Engineer: The target is a WYL domain-containing protein from Oscillatoriales, possibly just one domain of it. The site is a mostly helical surface with charged residues beside a hydrophobic patch, and our design is a 69-residue minibinder.

Target sequence: MFNEKTIEKIRASIFIALGDKDFFTRSQLLEALNRTGLKISSSQFTRDVELLSQCNIKGFTHFKYDKGYDRKSCEAMIAYRSLATSRGRAQAVYHLNTIIDLLEDNDNEQRSDYTTIECEATTVC

Starting binder: NKSSMNFEYAYEKVEEMAKKYMKKKGIKGKPSTRVMAKGVEKILELREQGDENYLEDAEKYVKELLKNQ

Analyst: All structures and binding changes here are computed predictions, unconfirmed by measurement. The binder's first helix lies along target Lys5, Lys9 and Ser13, while its second covers target Phe15 and Ile16.

Engineer: The first step is S3I+A37L. Binder Ser3, in helix 1, grazes target Gly37, and Ala37, in helix 2, sits against target Ala12, Phe15 and Ile16. Is the variant tighter or looser?

Analyst: Looser, by prediction, so the start remains the running best. No reliable pose emerges. Leucine may crowd alanine's space, but the swaps aren't separated.

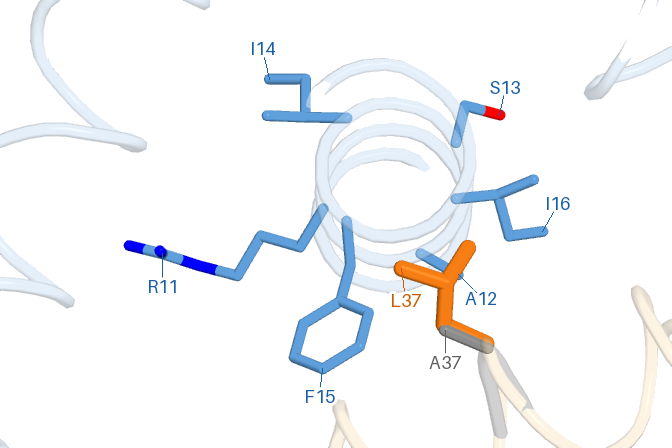
A37L overlaid on the earlier pose, with the old side chain gray, the new one orange, and target residues including Ala12, Phe15 and Ile16 blue. The close-ups each come from a single predicted structure, whose polar contacts are dashed; the text follows the consensus of the predictions, so the two can differ.

Engineer: Binder Tyr11, in helix 1, rests on target Lys9 and Ala12. How does Y11F alter the interaction?

Analyst: The predicted interaction is enhanced, and this becomes the running best. Phe11 keeps those contacts and adds target Lys5 and Glu8. Their side chains' carbon stems probably suit a ring without a polar hydroxyl.

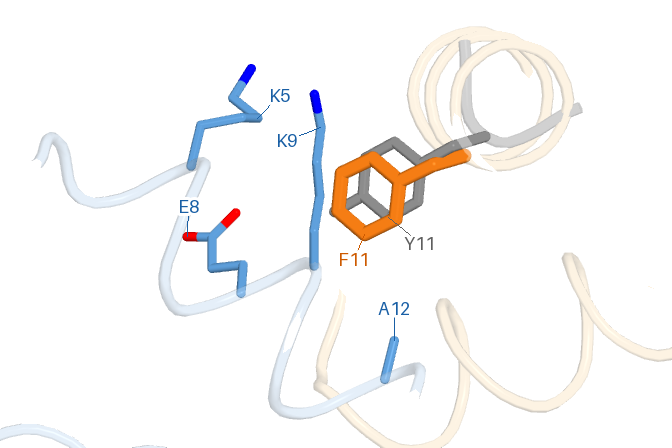
Y11F with target Lys5, Glu8, Lys9 and Ala12.

Engineer: Any binding benefit from F7T+K30V? Binder Phe7, in helix 1, contacts target Ser13, and the binder's loop residue Lys30 forms salt bridges with target Glu4 and Glu8.

Analyst: None. It's a large predicted liability and is dropped. The binder has no dependable placement, plausibly from losing the ring, the positive charge or both.

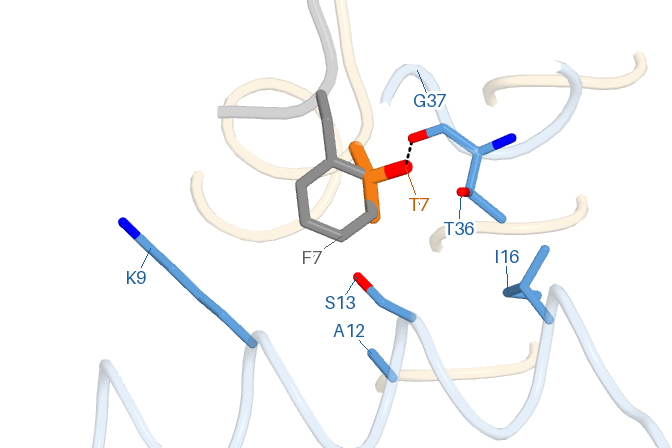
F7T with target Lys9, Ala12, Ser13 and Ile16.

Engineer: In E8D+K38L, binder Glu8 in helix 1 starts out packed against and charge-paired with target Lys9, and Lys38 in helix 2 lies on target Phe15. Tighter or looser?

Analyst: Tighter in the model, and both swaps carry forward. Asp8 keeps the salt bridge without the packing, and Leu38 still meets target Phe15. Leucine may suit that aromatic surface better, though neither swap can take sole credit.

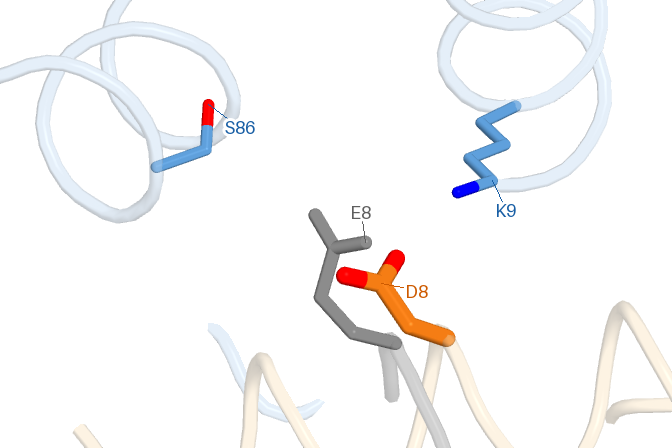
E8D with target Lys9 and Ser86.

Engineer: What does F7Y+F11H do to the interaction? Binder Phe7 now touches target Lys9 and Ser13, and Phe11 touches target Lys5, Glu8, Lys9 and Ala12.

Analyst: It's predicted to be greatly diminished, so both phenylalanines stay. There's no trustworthy pose. Both swaps add polar atoms, which may be costly to bury.

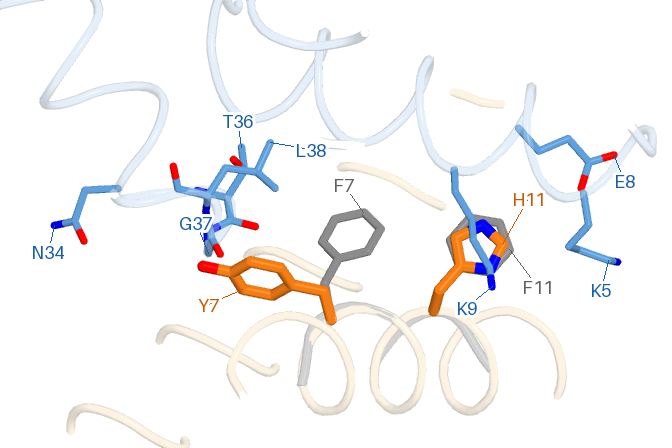
F7Y+F11H overlaid on the earlier pose, near target Lys5, Glu8, Lys9 and Thr36.

Engineer: Does F7G help? It removes the binder ring lying against target Lys9 and Ser13.

Analyst: No, computed binding is far worse, and it's rejected. No convincing complex forms. This lone swap shows that Phe7 matters, probably through packing, though glycine may also destabilize the helix.

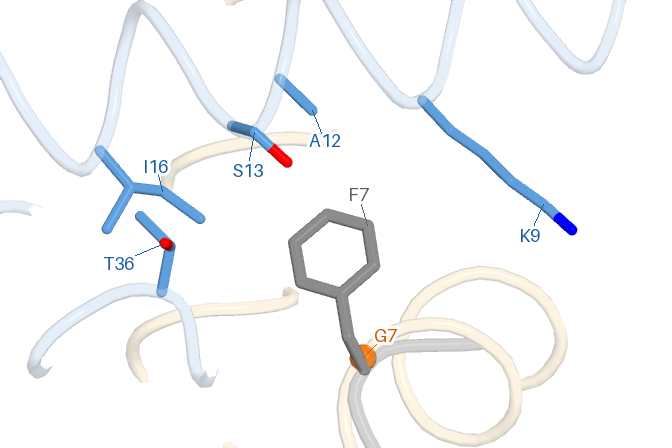
F7G overlaid on the earlier pose, near target Lys9, Ser13 and Ile16.

Engineer: F11Y restores the hydroxyl on the binder ring facing target Lys5, Glu8, Lys9 and Ala12. Tighter or looser than the running best?

Analyst: Predicted looser, so Phe11 stays. Tyrosine touches the same residues, so contacts don't explain it. The hydroxyl may give up water without gaining a good partner.

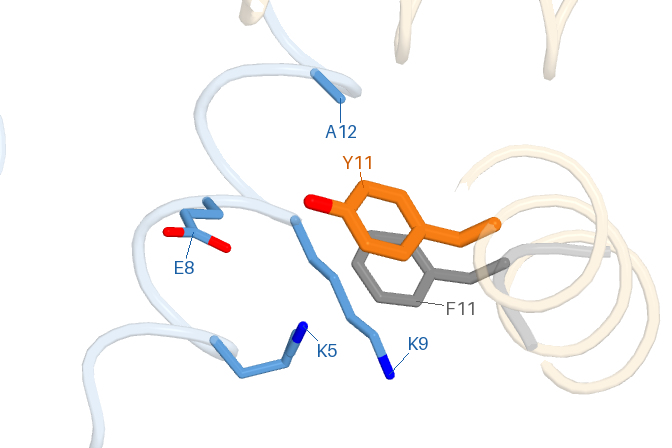
F11Y with target Lys5, Glu8, Lys9 and Ala12.

Engineer: How does K30Y+R34L change the interaction? Binder Lys30 pairs with target Glu4 and Glu8, and Arg34, in helix 2, leans on target Phe15.

Analyst: The modelled interaction is sharply diminished, and neither swap is kept. The pose is uncertain. Tyrosine can't replace lysine's salt bridges, a plausible cause, but Leu34 could contribute.

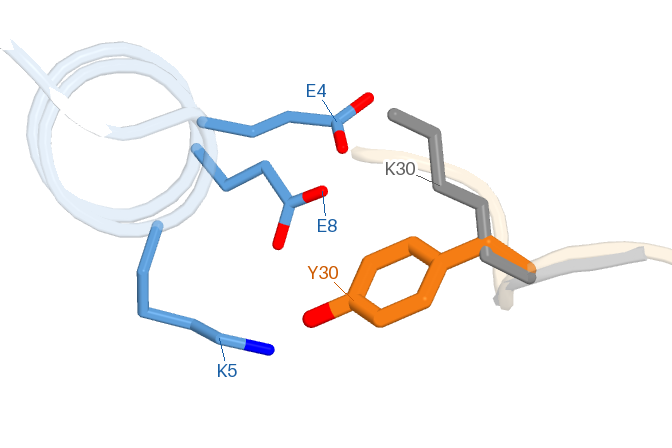
K30Y overlaid on the earlier pose, near target Glu4, Lys5 and Glu8.

Engineer: Any benefit from E15L+R34Y+A37V? Binder Glu15, in helix 1, pairs with target Lys5 but sits near the like-charged target Glu8. Binder Arg34 touches target Phe15, and Ala37 touches target Ala12 and Phe15.

Analyst: None. It's a severe predicted liability, so the running best stands. Without a credible pose, a lost salt bridge and crowding around target Phe15 are only possible explanations.

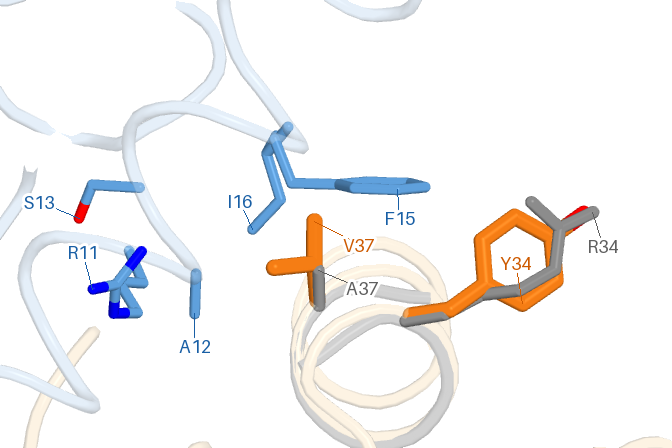
R34Y+A37V overlaid on the earlier pose, near target Arg11, Ala12, Phe15 and Ile16.

Engineer: L44M+E48R changes helix 2. Binder Leu44 brushes target Arg35, and Glu48 has no consistent target contact. Tighter or looser?

Analyst: Tighter, as computed, making this the running best. Met44 lightly touches target Arg35 and Thr36, while Arg48 finds no steady partner. Flexible methionine may fit this edge better, but the charge change could matter too.

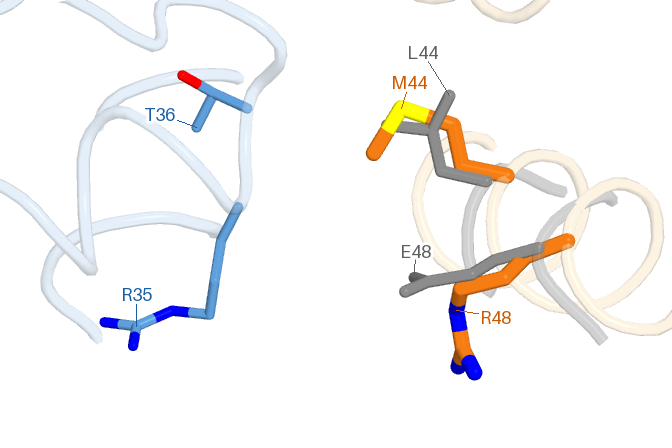
L44M+E48R with target Arg35 and Thr36.

Engineer: How does F7H+F11Y affect the interaction? Binder Phe7 currently meets target Lys9, Ala12 and Ser13, while Phe11 meets target Lys5, Glu8, Lys9 and Ala12.

Analyst: It's heavily diminished in the prediction, and both are discarded. No clear pose appears. F11Y alone costs less in an earlier step, suggesting that the smaller, more polar His7 adds harm.

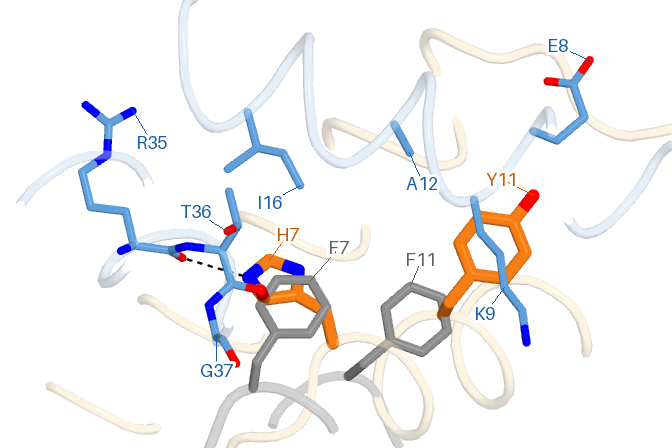
F7H+F11Y with target Glu8, Lys9, Ala12 and Ile16.

Engineer: Any gain from D8V+K13R+E45Q? Binder Asp8 pairs with target Lys9. Binder Lys13, in helix 1, and Glu45, in helix 2, have no regular target partners.

Analyst: No, predicted binding is much worse, so none carries forward. Val8 only skims target Lys9, and the other two remain unengaged. Binder Phe7 also loses target Lys9, and Phe11 loses target Lys5. The salt bridge may help seat those rings, though it isn't tested alone.

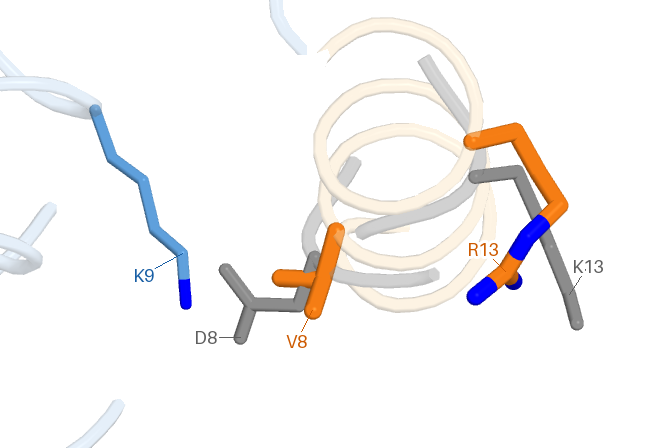
D8V+K13R with target Lys9.

Engineer: Take E15D+A37T. Binder Glu15 bridges to target Lys5 near target Glu8, and Ala37 nestles against target Ala12, Phe15 and Ile16. Tighter or looser?

Analyst: Far looser in the model, so it's set aside. The placement is unresolved. Aspartate may be too short for the bridge, or branched, polar threonine may fit the hydrophobic patch poorly.

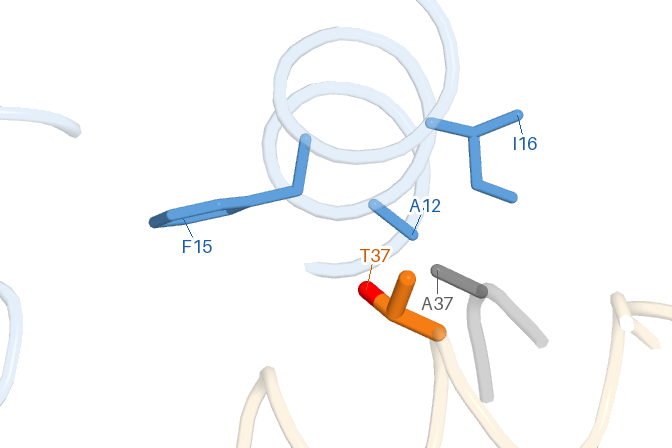
A37T with target Ala12, Phe15 and Ile16.

Engineer: What does R47M+Y61I+L65V do to the interaction? Binder Arg47 is in helix 2, Tyr61 and Leu65 are in helix 3, and none steadily touches the target.

Analyst: The computed interaction is enhanced, and all three are kept. They still make no steady contact, but binder Ser4 gains a backbone-to-backbone hydrogen bond with target Gly37. Repacking within the binder might explain that indirectly.

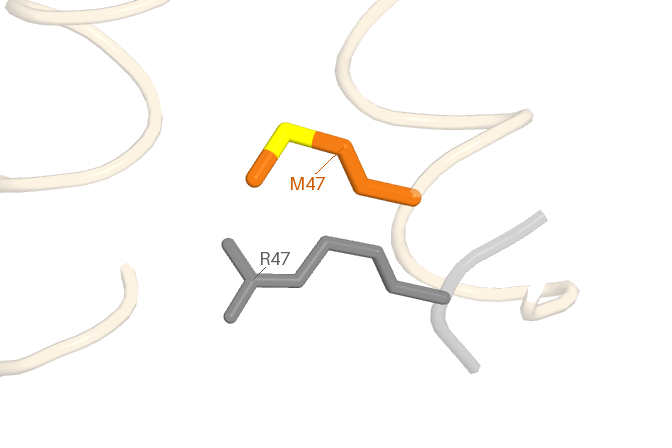
R47M, with no target residue close enough to draw.

Engineer: Any benefit from F7V+E41H? Binder Phe7 lies on target Lys9 and Ser13, and Glu41, in helix 2, on target Ile16.

Analyst: None. The predicted loss is large, and the pair is dropped. There's no secure pose. Losing the ring fits the other Phe7 results, though His41 may share the blame.

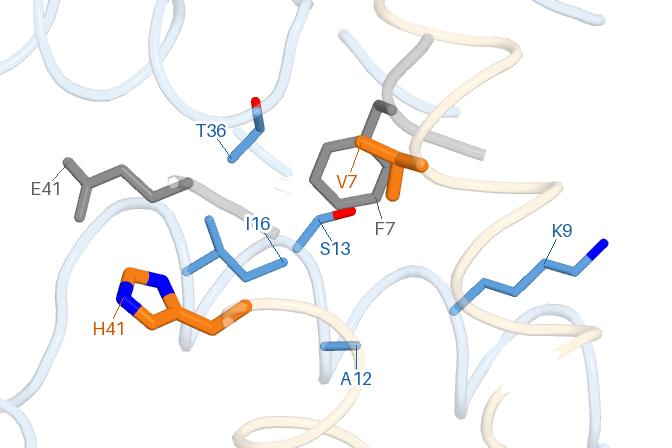
F7V+E41H with target Lys9, Ser13 and Ile16.

Engineer: E15W+A37W replaces the binder glutamate paired with target Lys5 and the alanine against target Ala12, Phe15 and Ile16. Tighter or looser?

Analyst: Much looser by prediction, so the running best holds. The pose shifts, with Trp15 on target Lys5 and Glu8, and Trp37 touching only target Phe15. Binder Glu12 now pairs with target Lys5, Lys19 leaves that like charge, and Phe7 reaches target Ile16. At target Gly37, binder Ser3 loses contact and Ser4 trades its hydrogen bond for packing. The added bulk probably displaces the helices.

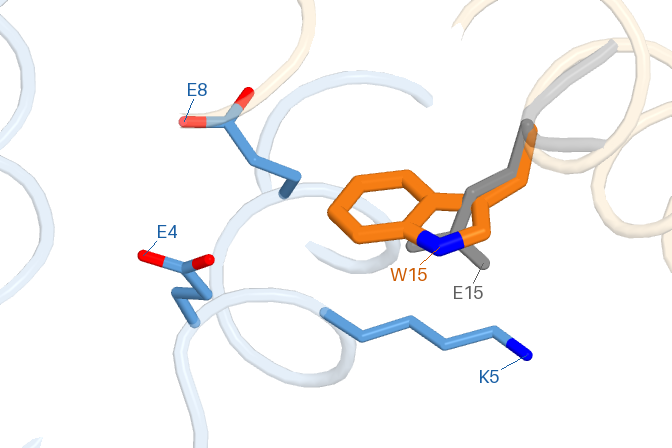
E15W near target Glu4, Lys5 and Glu8, with the old binder overlaid on the new pose.

Engineer: How does E41Q alter the interaction? Binder Glu41 rests against target Ile16.

Analyst: It leaves the predicted interaction about the same, and Glu41 stays. Glutamine makes the same contact, suggesting that the shared carbon stem matters more than charge.

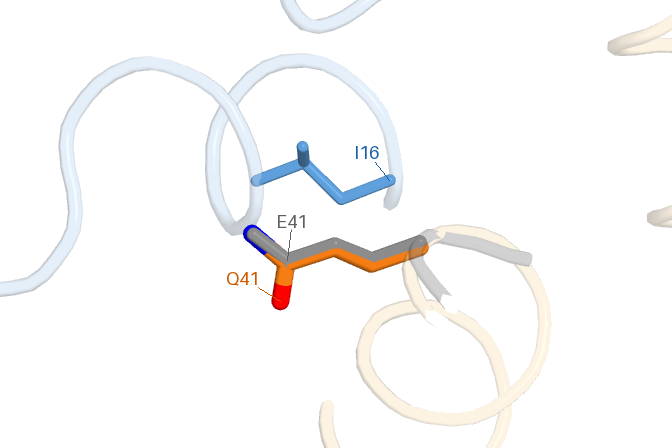
E41Q with target Ile16.

Engineer: Any benefit from F11Y+E41M? Binder Phe11 contacts target Lys5, Glu8 and Lys9, and Glu41 contacts target Ile16.

Analyst: None. It's a predicted liability and isn't adopted. Both positions keep their partners, so contacts give no explanation. Tyrosine's earlier cost could account for it, leaving methionine's effect unknown.

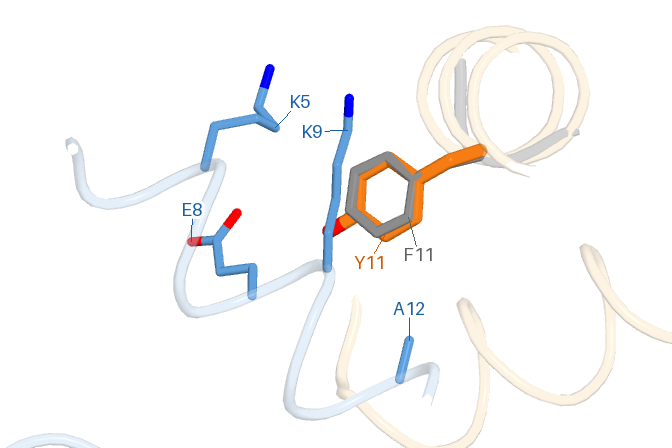
F11Y beside target Lys5, Glu8, Lys9 and Ala12.

Engineer: Which design is best overall?

Analyst: The one carrying E8D+Y11F+K38L+L44M+R47M+E48R+Y61I+L65V. It's predicted to bind far better than the start, with a confidently modelled interface.

Its sequence: NKSSMNFDYAFEKVEEMAKKYMKKKGIKGKPSTRVMALGVEKIMELMRQGDENYLEDAEKIVKEVLKNQ

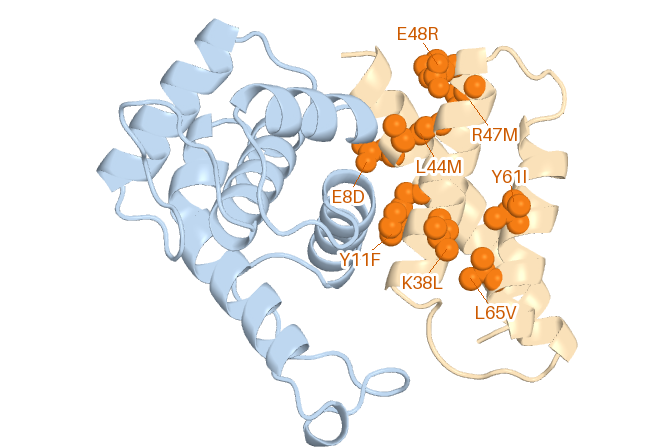
The final complex, with the target pale blue, the binder pale orange and side chains changed from the start as orange spheres.

Engineer: What does this target want from a binder?

Analyst: On helix 1, the predictions favor phenylalanine at binder positions 7 and 11, against target Lys9 and its neighbors. Complementary charges surround them: binder Asp8 pairs with target Lys9, Glu15 with target Lys5, and the loop's Lys30 with target Glu4 and Glu8.

On helix 2, they favor a small Ala37 against target Ala12, Phe15 and Ile16. Binder Thr33, Arg34 and Leu38 cover target Phe15, Val40 and Glu41 cover target Ile16, and Met44 reaches target Thr36. Position 41 also accepts glutamine, and swaps away from the interface can help.

They argue against replacing Phe7 or adding a hydroxyl at position 11. Enlarging Ala37 and removing the salt bridges also look unfavorable, though that evidence comes only from combined swaps.